Student: One glutamate on a helix of this target meets a lysine, an asparagine and a leucine from the binder. The target is a response regulator transcription factor from an unclassified Sphingomonas, possibly just one domain, and the binder is a nanobody.

Target: MAEFPERTVILIVEDEPFIRMAAVDLLAAEGRVILEAGNAEEALEVIAAEERIDLLFTDINMPGELDGLDLAGIAYRQQPDVKLIVTSGANKLADDEVPDHGLFISKPYSPHELTTLVAAKLGAPS

Starting nanobody: EVQLAESGGGLVEPGGSLRLSCAASGRIKFIVNMGWGRQAPGKQRELVATIKRDGSTNYVDSVKGRFTISRDNAKNTVYLQMNSLKPEDTAVYYCNALLVSPDLGLLNSWGQGTQVTVSS

Predicted complex (target, then binder):
């Protein structure tokens, strides 16, 4: 049985509504608060409103002036202990294009791939 | 450094109108949204209206239909048209901006405030 003495806050950023809904459903669990955004501007509003984000899961390619790598950089500057996972379907990106503690996962990803990666990231010591 | 400069407050009769304006200046890479908050005596500050870069707006229920927020992106300026004012609208009104600085800092900035008083 997992212990959750305090809530774990996950922000999912994805511009495609059905893909975003699927990720929310996959990552929902007791002790987790799942927040959503459809673009970088919405995500920044969420980051500014929340005292702590434990994990940011973001698509790289999103409409607007900021992309998911910009967003990851802003989130990291705001909270250096935030866990970062970035995803893209267009091209495989090397891990070195993500901030030092961030990870990349290619689309399409299986439910098992995503849930395993998230569990590993959230279990990592700070 | 970012400065938010409000203007347009004052004393008005119930049912009257005021127009607030606020200009943002300083080290700004990108303004995510702008808005107006207010703080009445003895109460906490509440955000009453916001406007995003794409022009979409959000209002608290107590001001819907009476207040209109607008923005001039070229001037980094936000306006609040307040119509049908009521005594319960009496408060200090503060300009708000959520912005990104040139060094990728995320800042939630507030102005100094302008007094709005609706006589009873």
């Amino acid at each position: 049985m997992a212990e959750f003495p305090e809530r774990t806050v996950i922000l999912i950023v994805e511009d495609e509504p059905f893909i975003r809904m699927a990720a929310v459903d996959l990552l929902a669990a007791e002790g987790r608060v799942i927040l959503e955004a459809g673009n970088a501007e919405e995500a920044l509003e969420v980051i500014a409103a929340e005292e702590r984000i434990d994990l940011l899961f973001t698509d790289i390619n999103m409409p607007g002036e900021l992309d998911g790598l910009d967003l990851a950089g802003i989130a990291y500057r705001q909270q250096p202990d935030v866990k970062l996972i970035v995803t893209s379907g267009a091209n495989k990106l090397a891990d070195d294009e993500v901030p030092d503690h961030g990870l990349f996962i290619s689309k399409p990803y299986s439910p098992h791939e995503l849930t395993t990666l998230v569990a590993a990231k959230l279990g990592a010591p700070s | 450094e970012v400065q938010l400069a409000e203007s347009g407050g004052g004393l008005v009769e119930p049912g009257g109108s005021l127009r607030l304006s606020c200009a943002a200046s300083g080290r700004i890479k990108f303004i995510v949204n702008m808005g107006w908050g207010r703080q009445a005596p003895g109460k906490q500050r509440e955000l009453v209206a916001t406007i995003k870069r794409d022009g979409s707006t959000n209002y608290v229920d107590s001001v819907k239909g009476r207040f209109t927020i607008s923005r001039d992106n070229a001037k980094n300026t936000v306006y609040l048209q307040m119509n049908s004012l009521k005594p319960e609208d009496t408060a200090v009104y503060y300009c708000n901006a959520l912005l990104v600085s040139p060094d990728l800092g995320l800042l939630n900035s507030w102005g100094q405030g302008t007094q709005v008083t609706v006589s009873s």

Tutor: That is target E45, numbering each chain sequentially rather than by an antibody scheme. Nothing here is measured in a lab: structures and effects alike come from a model's predictions. Each variant is compared with the parent, the best design so far.

Student: What about F30→W/V32→Q/D103→R/G105→L? In the binder's CDR1, F30 rests on target E41, E65 and L66, and V32 on E41 and L44. In CDR3, D103 forms a salt bridge and a backbone hydrogen bond with target R77, which G105 grazes.

Tutor: This is predicted to weaken binding greatly, leaving no reliable pose. Arginine at 103 may repel R77, but the substitutions cannot be separated.

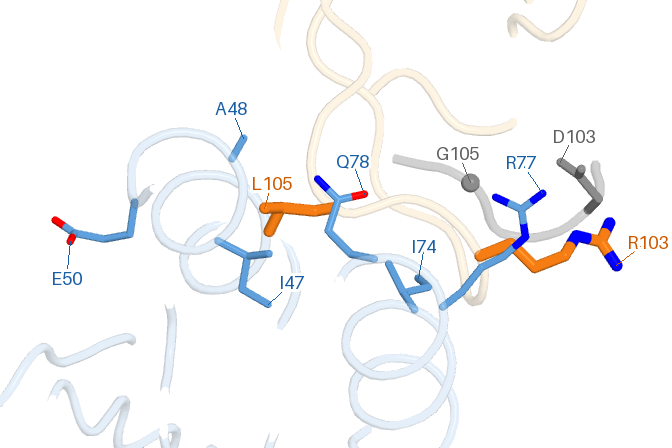
G105→L and D103→R overlaid on the parent's pose near target I74, R77 and Q78, with old side chains gray, new ones orange and target residues blue. Here and below, any dashes link polar atoms that lie close in one sampled model; the text goes by what most predictions agree on, which may be fewer bonds.

Student: Binder K52, in CDR2, forms a salt bridge with target E45. What does K52→L do?

Tutor: The variant is far less likely to bind, by the model, and cannot be placed with confidence. Leucine cannot pair with a carboxylate, so the lost bridge probably matters.

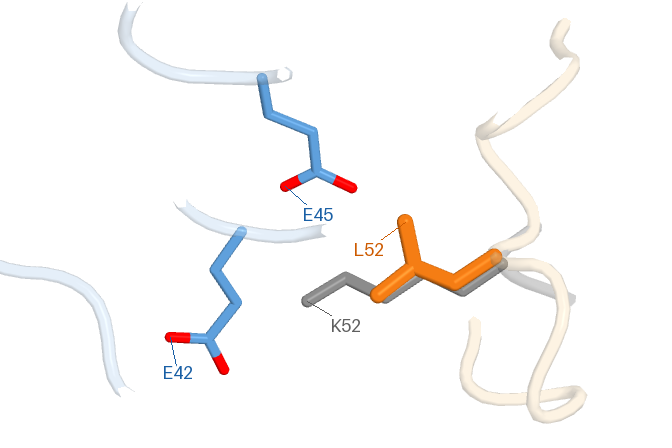
K52→L on the parent's pose, beside target E42 and E45.

Student: And G105→P, where the glycine only brushes target R77?

Tutor: It is predicted to weaken binding. The pose is uncertain, and so faint a contact explains little. Proline may restrict the shape CDR3 needs.

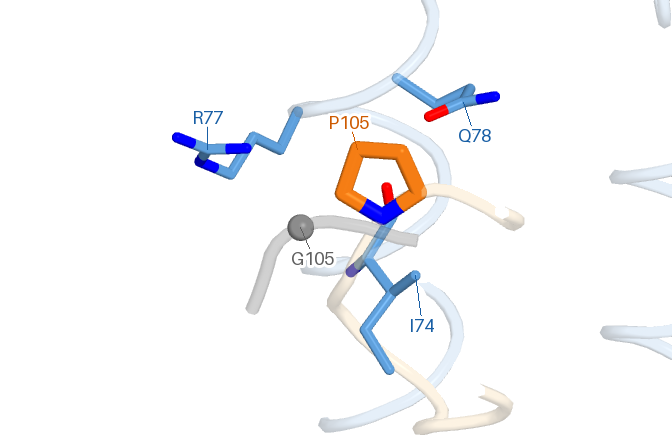
G105→P on the parent's pose, near target I74, R77 and Q78.

Student: Take F30→K/N33→K/L98→I/D103→Y. F30 covers target E41, E65 and L66, N33 hydrogen-bonds to E45, L98 lies against E45 and A48, and D103 holds R77.

Tutor: Binding is predicted to weaken sharply, with no dependable pose. Adding lysines near glutamates is not enough here, perhaps because the existing contacts with E45 and R77 are disturbed together.

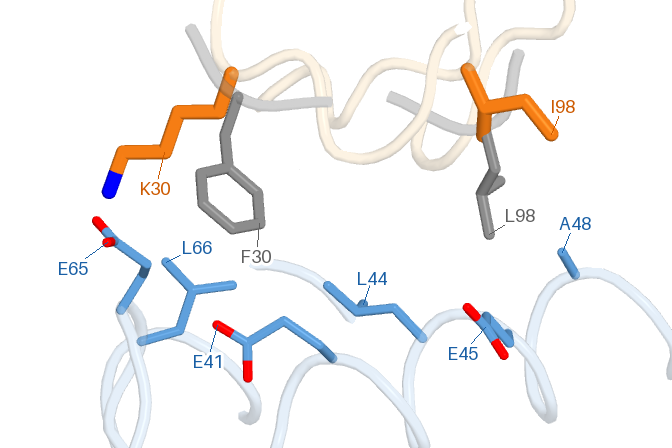
F30→K and L98→I with target E41, E45, A48, E65 and L66.

Student: What about F30→D alone, replacing the ring over target E41, E65 and L66?

Tutor: By the model, it is much less likely to bind. No clear pose emerges, but aspartate presumably gives up packing while bringing negative charge between glutamates.

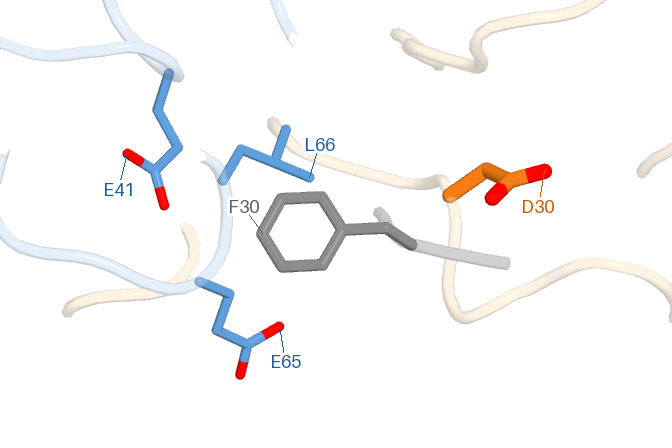
F30→D on the parent's pose, among target E41, E65 and L66.

Student: How does V32→N/R53→N fare? V32 touches target E41 and L44, while R53, in CDR2, forms a salt bridge with E65.

Tutor: Predicted binding is about unchanged, so the parent stays. N32 keeps the packing and hydrogen-bonds to the backbone of E41, while N53 only skims E41 and E65. Binder P102 gains a backbone hydrogen bond to target R77. Either the bridge is dispensable or the new bonds offset its loss.

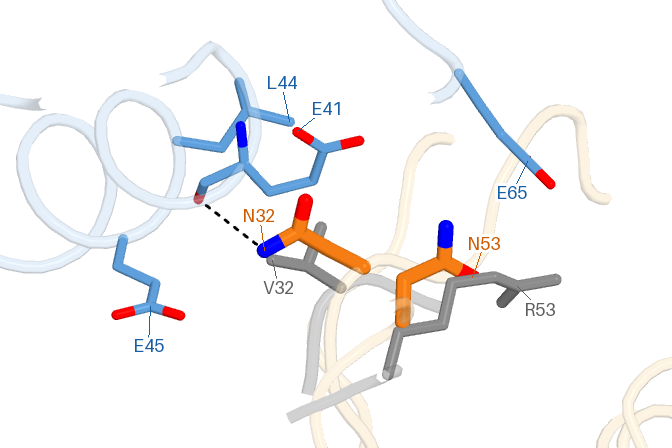
V32→N and R53→N with target E41, L44, E45 and E65.

Student: And V32→T/R53→E, starting from those same contacts?

Tutor: That pair is predicted to weaken binding greatly, and the pose is unresolved. Glutamate at 53 plausibly repels target E65, though threonine may contribute.

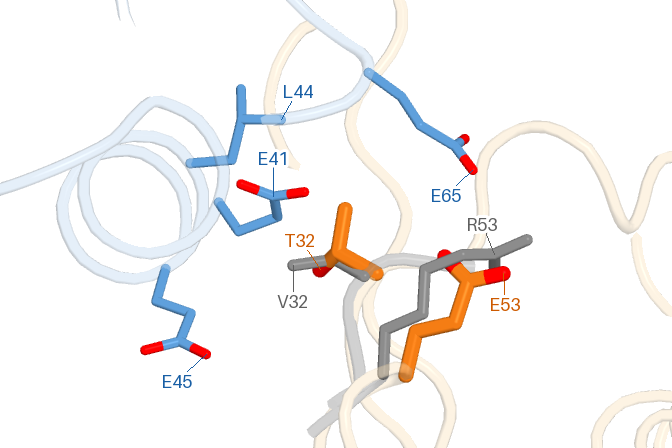
V32→T and R53→E on the parent's pose, near target E41, L44 and E65.

Student: Consider F30→L/L98→F. F30 sits on target E41, E65 and L66, and L98, in CDR3, on E45 and A48.

Tutor: The model finds it far less likely to bind and offers no trustworthy pose. Leucine lacks a flat ring, and phenylalanine may crowd the helix. Either could be responsible.

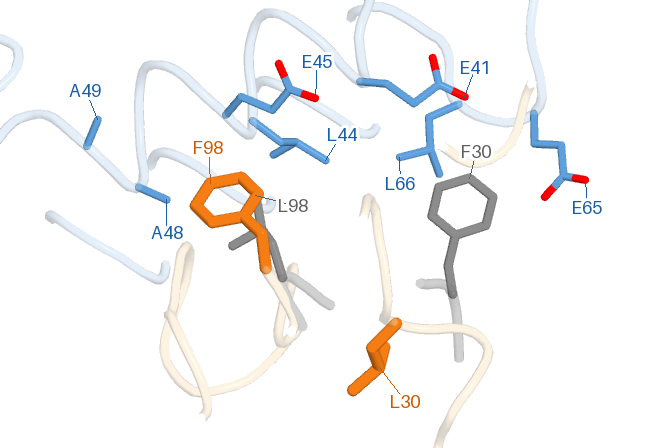
L98→F and F30→L on the parent's pose, with target E41, E45, A48 and L66.

Student: What of F30→Q/R53→F/V100→P/G105→E? F30 and R53 both reach target E65, V100 leans on I74, and G105 grazes R77.

Tutor: Predicted binding is much weaker, with no settled placement. Losing the ring at 30 or stiffening CDR3 with proline could explain it, but neither is isolated.

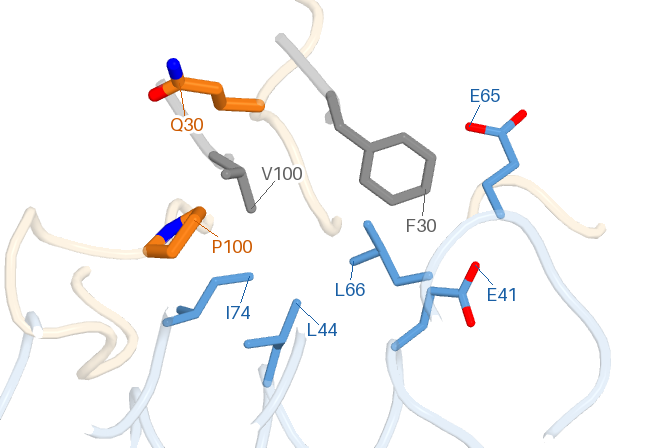
F30→Q and V100→P on the parent's pose, near target E41, E65, L66 and I74.

Student: And F30→E/D103→Y/L104→R/L106→Y? Besides F30 by the target's glutamates and D103 on R77, this involves L104 on target I74, and L106 on L44, I47 and A48.

Tutor: It is far less likely to bind, by the model, and its contacts cannot be read reliably. An acid among acids and a charge against nonpolar I74 both look unfavorable.

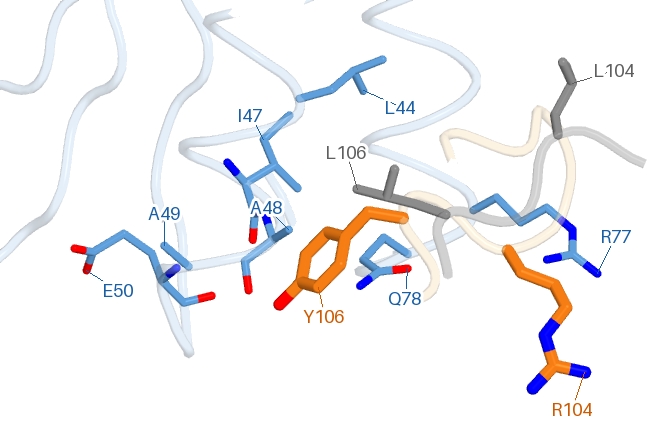
L106→Y and L104→R on the parent's pose, with target L44, I47, A48 and R77.

Student: How about F30→L/R53→F/V100→F/L106→F? F30 and R53 meet target E65, V100 meets I74, and L106 meets L44, I47 and A48.

Tutor: The set is predicted to weaken binding severely. There is no convincing pose, but the added rings may be too bulky, however hydrophobic they are.

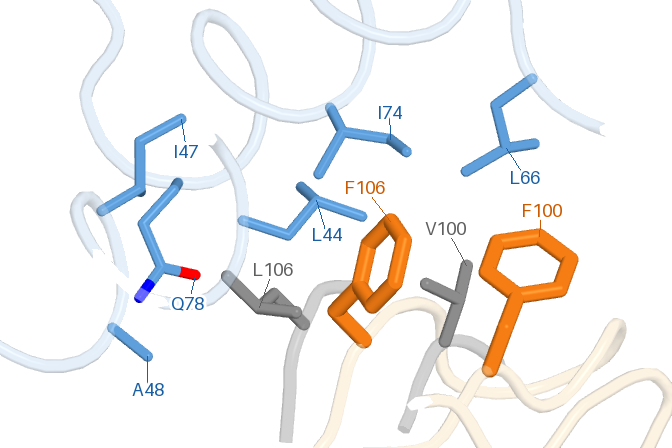
L106→F and V100→F on the parent's pose, near target L44, I47, A48 and I74.

Student: What happens with F30→H/R53→S/S101→D/L104→M? F30 lies on target E41, E65 and L66, R53 pairs with E65, S101 has no steady contact, and L104 touches I74.

Tutor: This is predicted to strengthen binding, and it becomes the parent. H30 keeps the packing and hydrogen-bonds to E41 and E65, and S53 also bonds to E41. M104 spans target D70 and I74, D101 makes no lasting contact, and binder L106 loses target I47. Histidine plausibly suits this acidic patch as a ring that donates hydrogen bonds, but the credit belongs to the whole set.

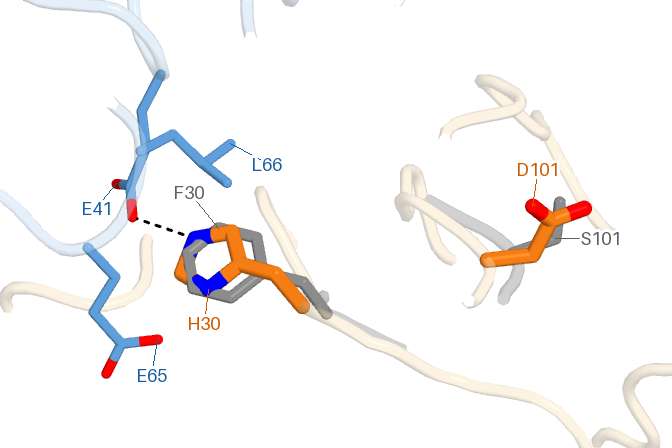
F30→H and S101→D, with target E41, E65 and L66.

Student: On that parent, what does K29→R do? The CDR1 lysine just brushes target L66.

Tutor: The variant is more likely to bind, by the model, and is carried forward. R29 only grazes target D70. Charge attraction may help, but the contacts do not really explain the gain.

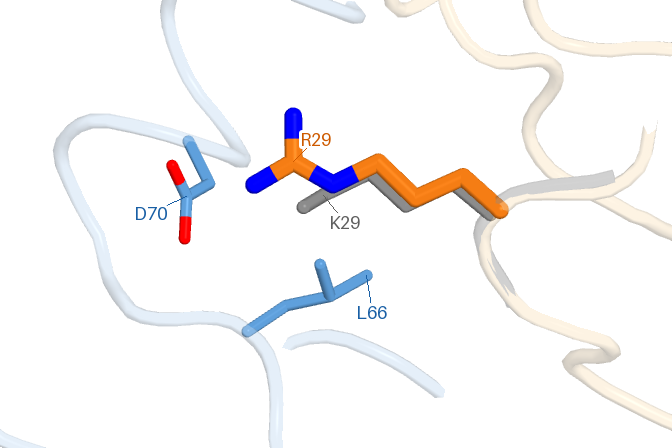
K29→R beside target L66 and D70.

Student: And H30→D/V100→W/D103→Q/G105→K? H30 bonds to target E41 and E65, and V100 rests on I74. D103 now holds R77 by the backbone hydrogen bond alone, with G105 nearby.

Tutor: Binding is predicted to weaken greatly, and no firm pose remains. Aspartate at 30 also does badly alone in the starting design, making it a likely cause, and tryptophan may crowd I74.

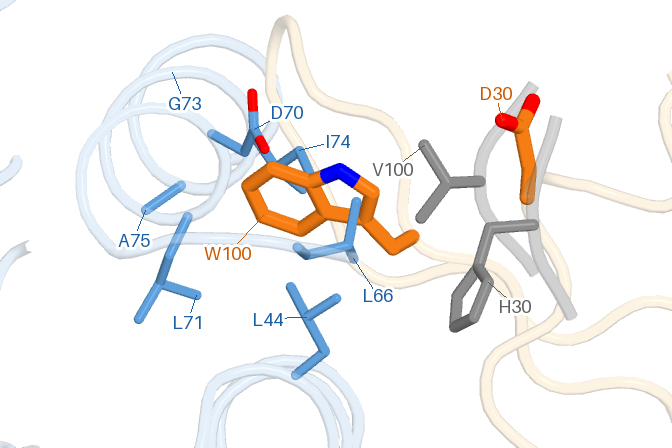
V100→W and H30→D on the parent's pose, with target L44, L66, D70 and I74.

Student: What about G105→K/L107→I? G105 skims target R77, and L107 has no steady target contact.

Tutor: The pair is predicted to strengthen binding and gives the new parent. K105 still only skims R77, and I107 makes no regular contact, so the interface offers no clear explanation. Position 105 evidently need not be glycine.

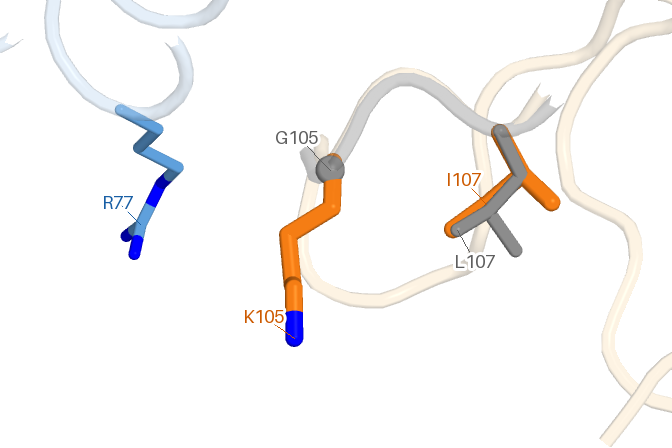
G105→K and L107→I with target R77.

Student: And V32→P? In this parent the valine sits against target E41, L44 and E45.

Tutor: By the model, it is far less likely to bind. P32 touches only E41, and binder L106 loses target I47, a contact the parent has regained. Proline probably covers less of the helix and may distort CDR1.

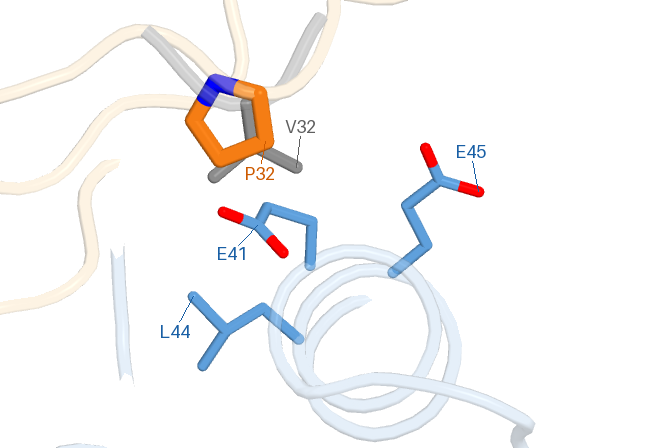
V32→P against target E41, L44 and E45.

Student: Which design comes out best overall?

Tutor: The one carrying K29→R/F30→H/R53→S/S101→D/L104→M/G105→K/L107→I. By the model it is far more likely to bind than the start, and its interface is confidently predicted.

Its sequence: EVQLAESGGGLVEPGGSLRLSCAASGRIRHIVNMGWGRQAPGKQRELVATIKSDGSTNYVDSVKGRFTISRDNAKNTVYLQMNSLKPEDTAVYYCNALLVDPDMKLINSWGQGTQVTVSS

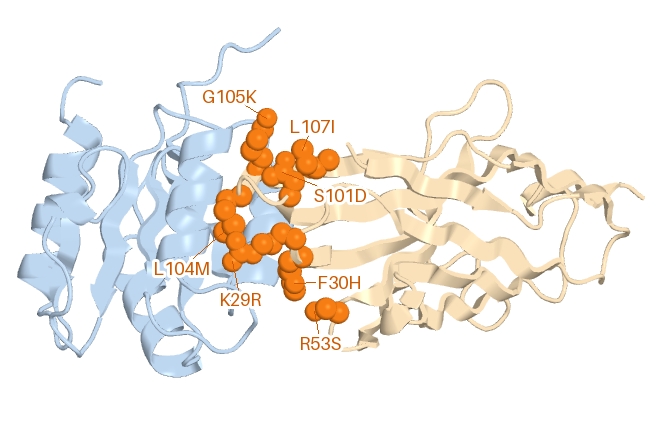
The final complex, target pale blue and binder pale orange, with side chains that differ from the start as orange spheres.

Student: So what does this target want from a binder?

Tutor: The predictions favor hydrogen-bond donors and a well-placed positive charge facing its glutamates. Binder H30 bonds to target E41 while its ring covers E65 and L66, and small, polar S53 also bonds to E41. Target E45 takes a hydrogen bond from N33 and a salt bridge from K52.

Alongside these, they favor moderately sized nonpolar side chains: binder V32, L98 and L106 along the target helix from E41 to A48, and V100 and M104 on target I74. Asparagine also appears tolerable at 32, and binder D103 keeps a backbone hydrogen bond to target R77.

They argue against aspartate at 30, leucine in place of K52, and proline at 32 or 105. Glutamate at 53 and aromatic rings at 98, 100 or 106 also look unfavorable, though that evidence comes only from combined substitutions.